# A nanobody against HypB, mutation by mutation

The target is the bacterial hydrogenase maturation factor HypB: MEILIKQDLLIANEEKANDLRARLKQHNICMLNLIGSPGAGKTSLLEKTFSILRQRYRMAVIEGDVETDEDAKRLAPYQVPIAMVNTHGACHLESVSVEKALNAFDLKKLDLIFVENIGNLVCPAEFDVGENFKIAVLSVCEGDDKVIKYPLLFREASIVVLNKIDLLPYLNFNRARFYADLKKINPKVKILEVSCTTGEGVDAWCQMLLSSHPINVIVTSVQ

The starting nanobody is: QVQLVESGGGLVQAGGSLRLSCAASGFTISDYDVYWYRQAPGKEREWVAAIFKKSPSPRYADSVKGRFTISRDNAKNTVYLQMNSLKPEDTAVYYCNVDRYLNSGEYYDYWGQGTQVTVSA

In silico complex, binder last:
Amino acid sequence: MEILIKQDLLIANEEKANDLRARLKQHNICMLNLIGSPGAGKTSLLEKTFSILRQRYRMAVIEGDVETDEDAKRLAPYQVPIAMVNTHGACHLESVSVEKALNAFDLKKLDLIFVENIGNLVCPAEFDVGENFKIAVLSVCEGDDKVIKYPLLFREASIVVLNKIDLLPYLNFNRARFYADLKKINPKVKILEVSCTTGEGVDAWCQMLLSSHPINVIVTSVQ
Amino acid sequence: QVQLVESGGGLVQAGGSLRLSCAASGFTISDYDVYWYRQAPGKEREWVAAIFKKSPSPRYADSVKGRFTISRDNAKNTVYLQMNSLKPEDTAVYYCNVDRYLNSGEYYDYWGQGTQVTVSA
Repeated sequence: MEILIKQDLLIANEEKANDLRARLKQHNICMLNLIGSPGAGKTSLLEKTFSILRQRYRMAVIEGDVETDEDAKRLAPYQVPIAMVNTHGACHLESVSVEKALNAFDLKKLDLIFVENIGNLVCPAEFDVGENFKIAVLSVCEGDDKVIKYPLLFREASIVVLNKIDLLPYLNFNRARFYADLKKINPKVKILEVSCTTGEGVDAWCQMLLSSHPINVIVTSVQ
Repeated sequence: QVQLVESGGGLVQAGGSLRLSCAASGFTISDYDVYWYRQAPGKEREWVAAIFKKSPSPRYADSVKGRFTISRDNAKNTVYLQMNSLKPEDTAVYYCNVDRYLNSGEYYDYWGQGTQVTVSA
């Protein structure tokens, strides 16, 4: 019975996610779902993104957090719309919660929406929230075995951001293993190495976003 | 080379039916969400229906709900739009559209050339 109940919940969630995806398409919005452990640097990546791309994209963020509003407070100076979603102890966001957040935005004034998901590598990967891209964010500090331990996330991700690379000289991180494991399960995935502290790789991340949502070529054909 | 080709349009009397086809080449159409749009003369292009890679439940614009059915034949790499109980206001060029969100993080927007549907009173 519990397995059947979870399957029904996932089907219902997927139906809503498809509704959201169609709604976002009508407004020419790309939504990116950032999934990674606590301390992987999702908020720092968003801070860099908002600083660099503020003149190219009208951006908003949905914050999934069960404990505090500290991530929202960090993002407030960047003056993007922020919607907070209380997950009530859940380890993931669901499509209905994302829908409520989207209803709080003026979608006509947005180009990109980031979902900063709960700091978990398992549950968030199971639930489609209407995103166009899944982004896995991993710090080198977490070690080099996370692809093996969390294959669903890394199989589903379109982009993997390996963060905090400025710390590599102080760590035994086997990059060759990490890349090999990842390419075995997701041969086409884009891998970006960044340091939000030094700025290394952040421009490549921003350039990737320009490829993920090329506004000037496509937006004008659908309203 | 990625291509979408619509077919099946034509002239039909009000109350009639047509079946549009969107044949894809250069990629597997079932890997992506597929949309039908239409554009009447002098009007903005509008969304009509969607079929999704992850779910069998399609979606429809309110103006066509209950009359149109979108479906997919994976063996033929083709998406269909069955249009029943056609009305003069359904007269438009119908376009097939695929949003390709690639695992490389890139996005490509593909459109067919369109097929004309004309519904006479």

The site has two main parts. One is a HypB helix bearing Glu15, Asn18, Asp19 and Lys25. The nanobody's CDR2 loop meets its acidic end, while nanobody Tyr35, Tyr37, Asn97 and Asp99 gather around the lysine. The other part, covered by CDR3, includes HypB Phe133, Lys188 and the stretch from Met208 to Pro214.

All structures and changes in binding described here are computed predictions, untested by experiment. Each mutant is compared with its parent, the best design up to that point.

## Lys54Arg

Lys54Arg in CDR2 leaves predicted binding about level and is not kept. The lysine rests against HypB Glu14 and pairs with Asp128. Arginine pairs with HypB Glu156 instead and lies near the like-charged Lys134, apparently an even trade.

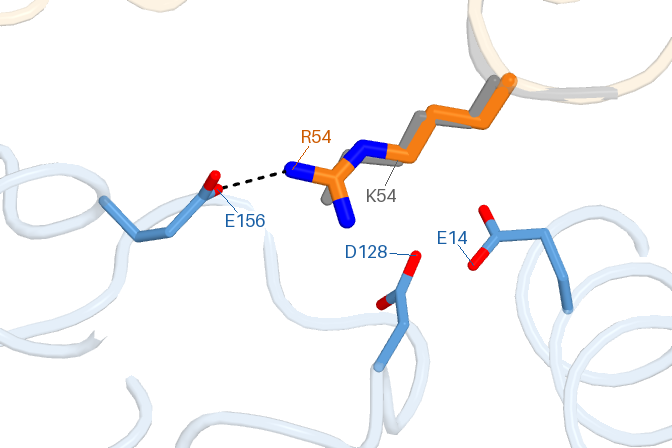
Lys54Arg, with the old side chain in gray, the new in orange, and HypB Glu14, Asp128 and Glu156 in blue. Each close-up shows one of several predicted models, with close polar atoms joined by dashes; the text counts only contacts that most of the models share.

## Glu106Lys

Glu106Lys in CDR3 gives a far poorer predicted binder. The glutamate only grazes HypB Phe133, Met208 and Ser211, yet the mutant cannot be placed reliably on the target. Such light contacts do not explain the loss, though the charge reversal may contribute.

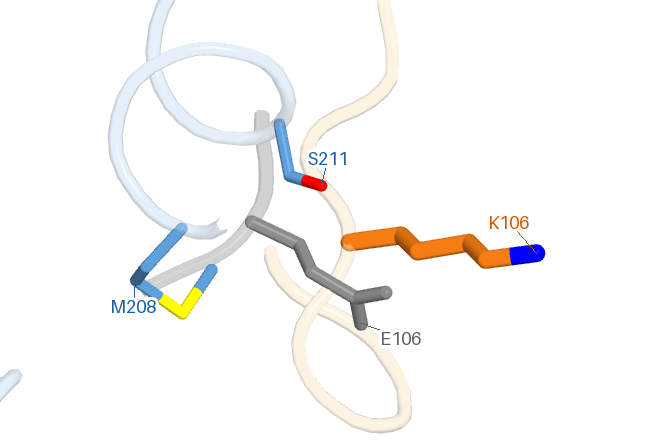
Glu106Lys, overlaid on the parent's pose beside HypB Met208 and Ser211.

## Tyr35Ser + Lys54Arg + Gly105Leu

Tyr35Ser + Lys54Arg + Gly105Leu comes out behind in the prediction. In CDR1, Ser35 replaces packing against HypB Lys25 with a hydrogen bond. Arg54 pairs with HypB Glu156, and Leu105 in CDR3 loses glycine's backbone bond to HypB Ser212. The nanobody shifts, its Asp33 gaining a salt bridge to HypB Arg21 while its Asn97 releases Lys25. Since Lys54Arg alone is neutral, the other mutations are the likelier causes.

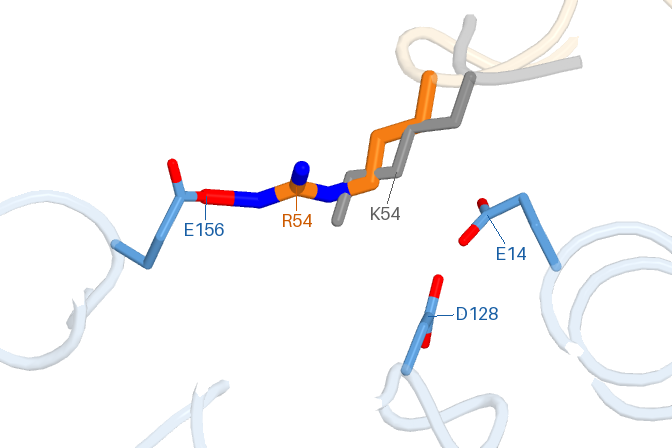
Lys54Arg in the triple mutant, with HypB Glu14, Asp128 and Glu156.

## Ser57Arg + Gly105Leu + Glu106Thr

Ser57Arg + Gly105Leu + Glu106Thr is predicted to bind much more weakly. In the parent, Ser57 of CDR2 hydrogen-bonds to HypB Glu15, and Gly105 to HypB Ser212. No dependable arrangement emerges for the mutant, and the loss cannot be assigned to one mutation.

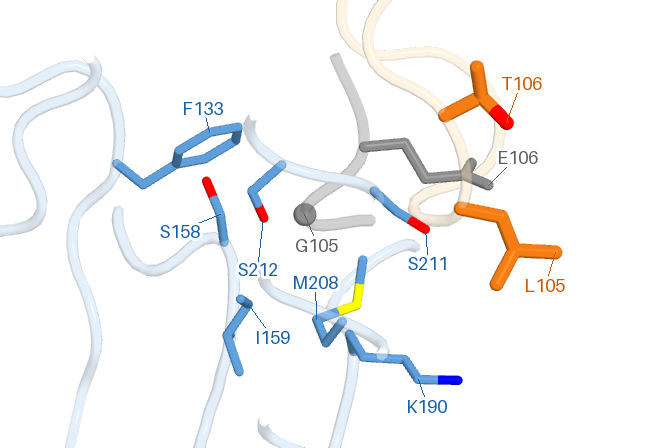
Gly105Leu and Glu106Thr, overlaid on the parent's pose near HypB Phe133, Met208, Ser211 and Ser212.

## Lys54Trp + Leu102Met + Asn103Ser

By the score, Lys54Trp + Leu102Met + Asn103Ser is far inferior. Tryptophan cannot keep the salt bridge to HypB Asp128, and the CDR3 mutations alter residues that brush HypB Phe133 and lean on Lys188. The mutant's placement is uncertain, so its new contacts are unknown.

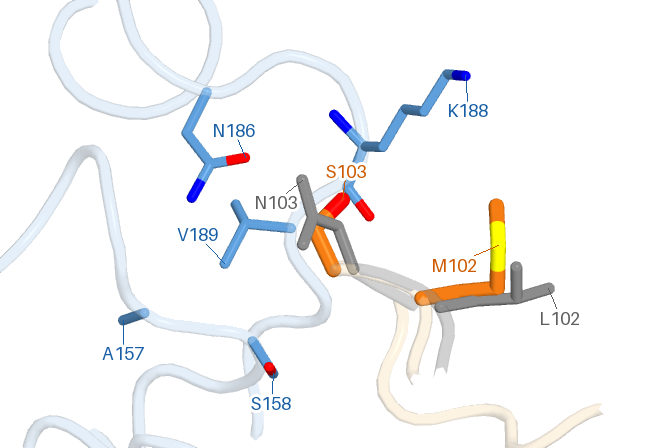
Leu102Met and Asn103Ser near HypB Ala157, Ser158 and Lys188.

## Ser57Thr + Ser104Asp + Asp109Gln

Ser57Thr + Ser104Asp + Asp109Gln is a better predicted binder and becomes the parent. Thr57 gives up the hydrogen bond to HypB Glu15, but Gln109 in CDR3 forms one to HypB Lys25, which the aspartate scarcely reached. Nanobody Trp47 and Arg59 gain packing against HypB Gln26 and Ala22, respectively. Asp104, like the serine, only skims HypB Lys188 and Lys190, although its negative charge may suit them. The individual contributions remain unresolved.

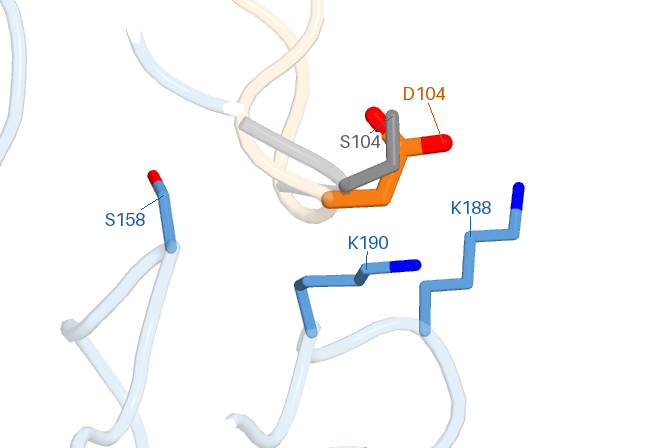
Ser104Asp beside HypB Ser158, Lys188 and Lys190.

## Val34Ala

Val34Ala comes out ahead in the prediction and is carried forward. Neither residue at this CDR1 position makes lasting contact with HypB, so contacts do not explain the gain. A smaller side chain might adjust how the neighboring Tyr35 is presented.

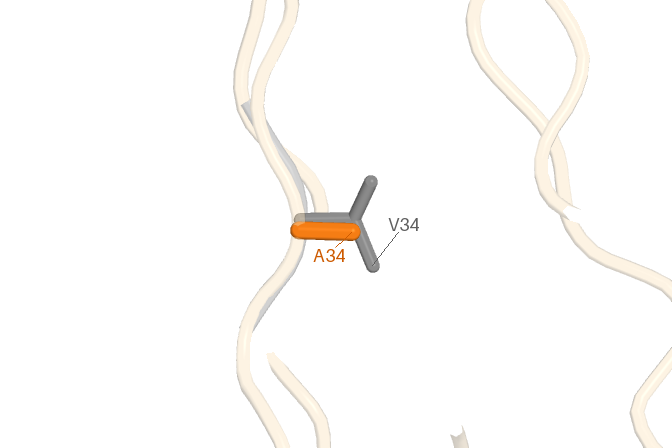
Val34Ala, with no HypB residue close enough to draw.

## Leu102Pro + Asp104Pro + Glu106Gly

Predicted binding is much weaker with Leu102Pro + Asp104Pro + Glu106Gly. Pro102 loses a backbone hydrogen bond to HypB Ser158, and Gly106 exchanges packing on HypB Met208 for a backbone bond to Ser212. Pro104 gains packing on HypB Lys190, but nanobody Gly105 and Tyr107 lose their backbone bonds to HypB Ser212 and Ser211. Rigid prolines and a flexible glycine plausibly reshape CDR3.

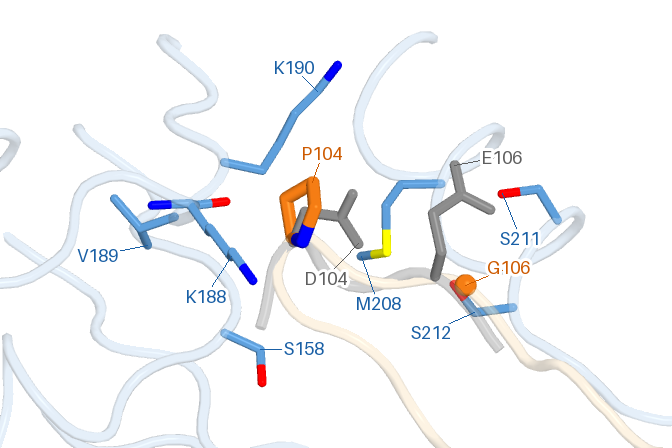
Asp104Pro and Glu106Gly with HypB Lys190, Met208, Ser211 and Ser212.

## Tyr35Leu

Tyr35Leu falls far behind the parent in the prediction. The tyrosine lies against HypB Lys25, whereas the leucine mutant finds no convincing fit. An aromatic face can accommodate both the hydrocarbon chain and the charge of lysine, which may be why neither leucine nor the earlier serine appears to replace it.

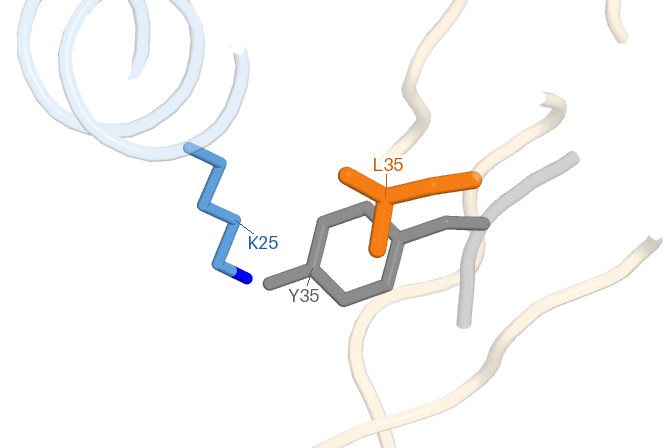
Tyr35Leu next to HypB Lys25.

## Glu106Asp

Glu106Asp is inferior by the score. In this parent the glutamate lies against HypB Met208. The shorter aspartate hydrogen-bonds to HypB Ser211 instead, and nanobody Tyr107 loses its backbone bond to that serine. Charge is conserved, so reach seems to matter too.

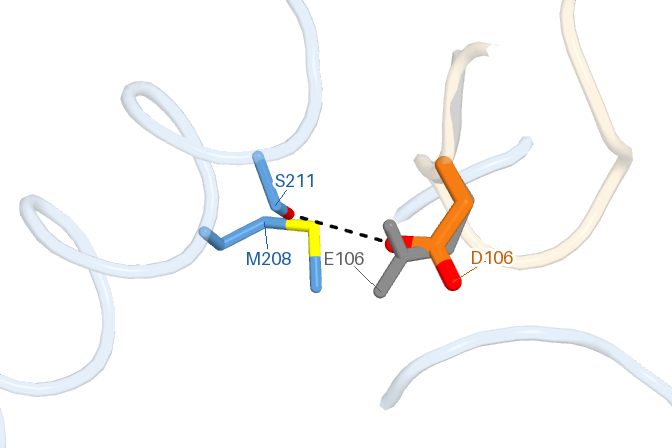
Glu106Asp with HypB Met208 and Ser211.

## Asn103Trp

Asn103Trp makes a much poorer predicted binder. The asparagine sits lightly against HypB Ala157, Ser158 and Lys188 through Lys190. A bulky indole may not fit there, although the mutant's position is too uncertain to show a clash.

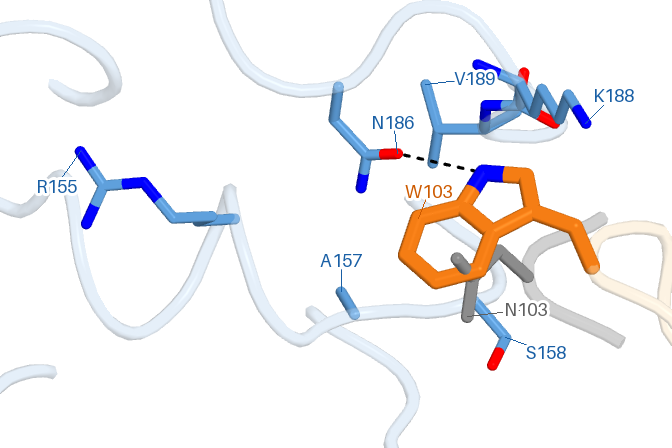
Asn103Trp among HypB Ala157, Ser158, Lys188 and Val189.

## Ile29Phe

Ile29Phe is predicted to bind more tightly and joins the parent. This CDR1 position has no persistent contact with HypB before or after. The ring may improve packing within the nanobody, but the interface contacts offer no explanation.

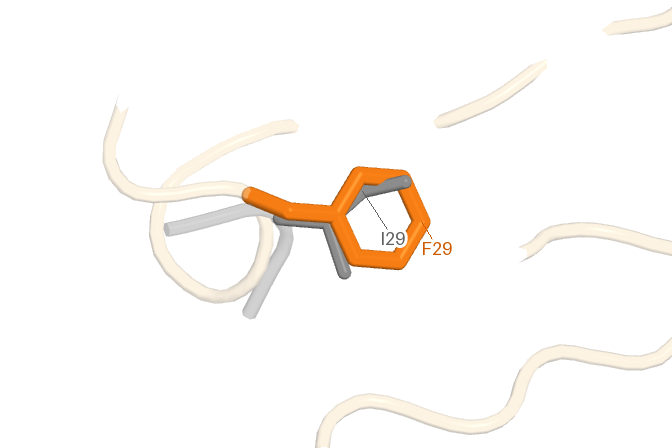
Ile29Phe, with no HypB residue within drawing distance.

## Arg59Asn

With Arg59Asn in CDR2, the design is far inferior by the score. Arginine forms salt bridges with HypB Glu15 and Asp19, bonds to the Glu15 backbone and lies along Asn18, Asp19 and Ala22. Asparagine manages a hydrogen bond to Asp19 and packing on Ala22, and nanobody Tyr107 loses its bond to HypB Ser211. This acidic patch appears to need a long, positive partner.

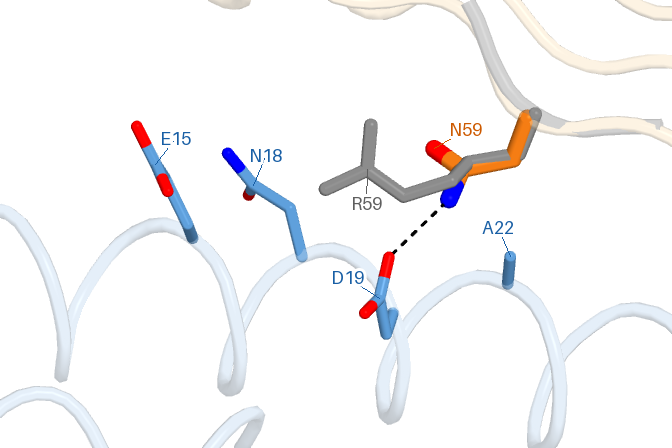
Arg59Asn facing HypB Glu15, Asn18, Asp19 and Ala22.

## Tyr101Gly + Gly105Ala + Tyr107Leu

The prediction puts Tyr101Gly + Gly105Ala + Tyr107Leu far behind. Gly101 forfeits packing on HypB Asn132 and Phe133, and Ala105 loses the bond to HypB Ser212. Leu107 keeps none of the tyrosine's contacts with HypB Lys25, Ser211, Ser212 and Pro214. The nanobody moves, bringing its Tyr108 onto HypB Phe133 but its Arg100 near the positive HypB Lys188. Losing the rings probably matters, though no mutation is tested alone.

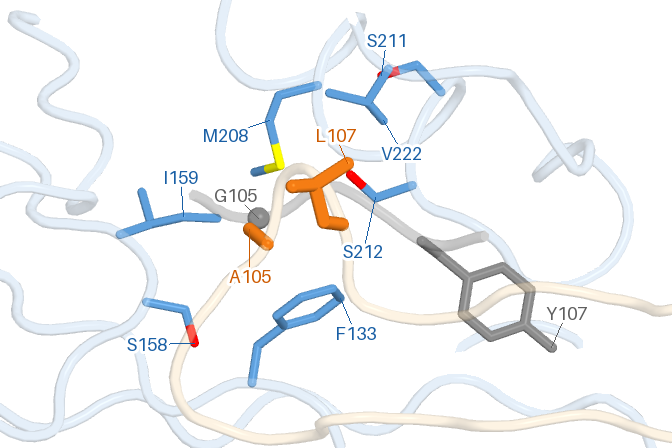
Gly105Ala and Tyr107Leu near HypB Phe133, Met208, Ser211 and Ser212.

## Phe52Glu

Phe52Glu in CDR2 is predicted to bind far more weakly. The ring covers HypB Asn18, Arg21 and Ala22, whereas glutamate retains only Asn18 and forms no salt bridge with Arg21. Nanobody Arg59 also slips off Ala22, and Tyr107 loses its bond to HypB Ser211.

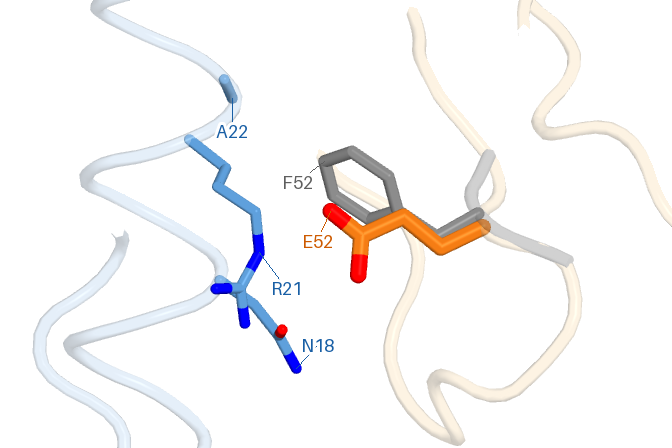
Phe52Glu against HypB Asn18, Arg21 and Ala22.

## Arg59Thr + Asp99Glu + Tyr101Leu

Arg59Thr + Asp99Glu + Tyr101Leu is a far poorer predicted binder. It removes the charge that pairs with HypB Glu15 and Asp19, lengthens the CDR3 partner of HypB Lys25 and takes away the ring on HypB Phe133. No trustworthy complex results, and any of these changes could contribute.

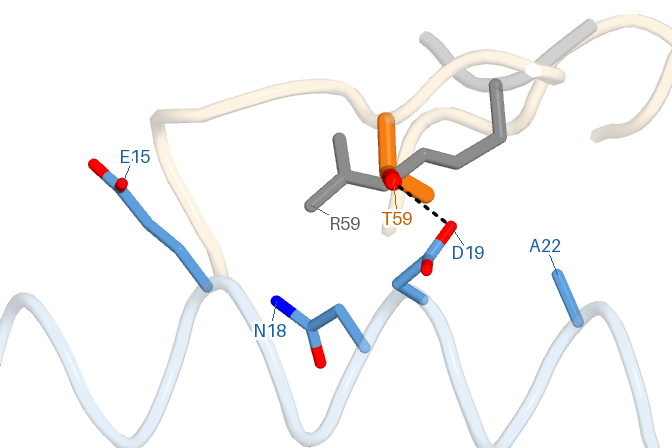
Arg59Thr with HypB Glu15, Asn18, Asp19 and Ala22.

## Phe52Ser

Phe52Ser comes out far behind in the prediction. Serine loses the ring's hold on HypB Asn18, Arg21 and Ala22, while nanobody Ser55 and Tyr107 lose their bonds to HypB Asn18 and Ser211. Together with the glutamate mutant, this suggests that the position needs a broad nonpolar surface.

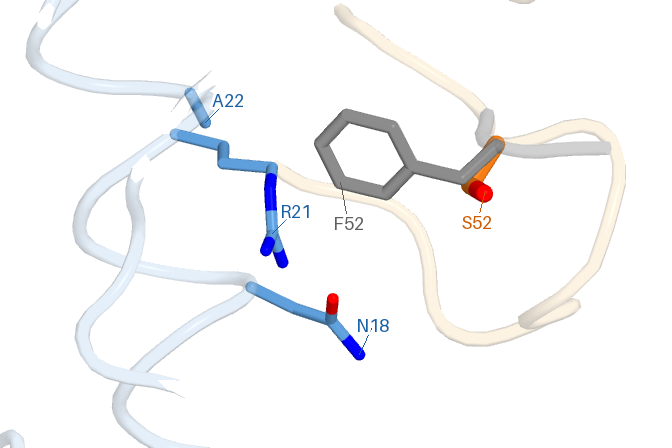
Phe52Ser beside HypB Asn18, Arg21 and Ala22.

## The resulting design

The best design carries Ile29Phe + Val34Ala + Ser57Thr + Ser104Asp + Asp109Gln. It is a far better predicted binder than the starting nanobody, and its interface is modelled with confidence.

Its sequence is: QVQLVESGGGLVQAGGSLRLSCAASGFTFSDYDAYWYRQAPGKEREWVAAIFKKSPTPRYADSVKGRFTISRDNAKNTVYLQMNSLKPEDTAVYYCNVDRYLNDGEYYQYWGQGTQVTVSA

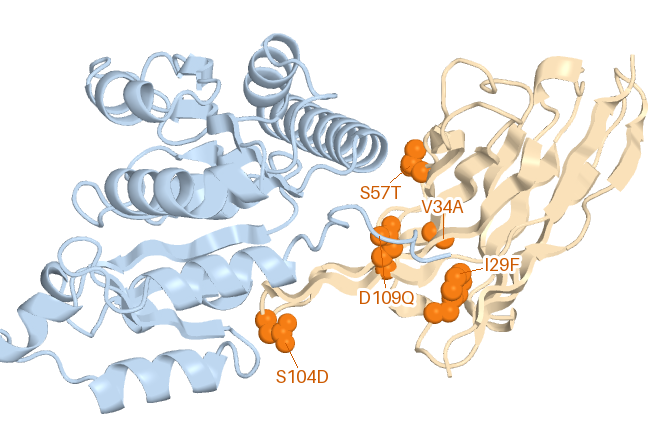
The whole complex, with HypB in pale blue, the nanobody in pale orange and the mutated side chains as orange spheres.

## What HypB wants from a binder

Along the HypB helix, the predictions favor arginine at nanobody position 59 to pair with Glu15 and Asp19, and phenylalanine at 52 to cover Asn18, Arg21 and Ala22. They favor enclosing HypB Lys25 with the nanobody's aromatic Tyr35 and Tyr37, acidic Asp99 and hydrogen-bonding Asn97, Tyr107 and Gln109. Of the residues around this lysine, only Tyr35 is tested alone.

In CDR3, the preferred arrangement sets Tyr101 on HypB Phe133 and Glu106 on HypB Met208, with the backbones of Gly105 and Tyr107 bonded to HypB Ser212 and Ser211. The Ser211 bond disappears in several poorer predicted binders, even some mutated in CDR2, so it may reflect the fit of the whole interface.

The predictions disfavor removing the interface rings or Arg59, putting tryptophan at 103, and shortening Glu106 or reversing its charge. Prolines in CDR3 and larger residues at 105 are also suspect, though seen only in combinations. The predicted gains come from keeping the main contacts and adjusting their surroundings: Thr57, Asp104 and Gln109 as a group, and Phe29 and Ala34 individually, away from direct contact with HypB.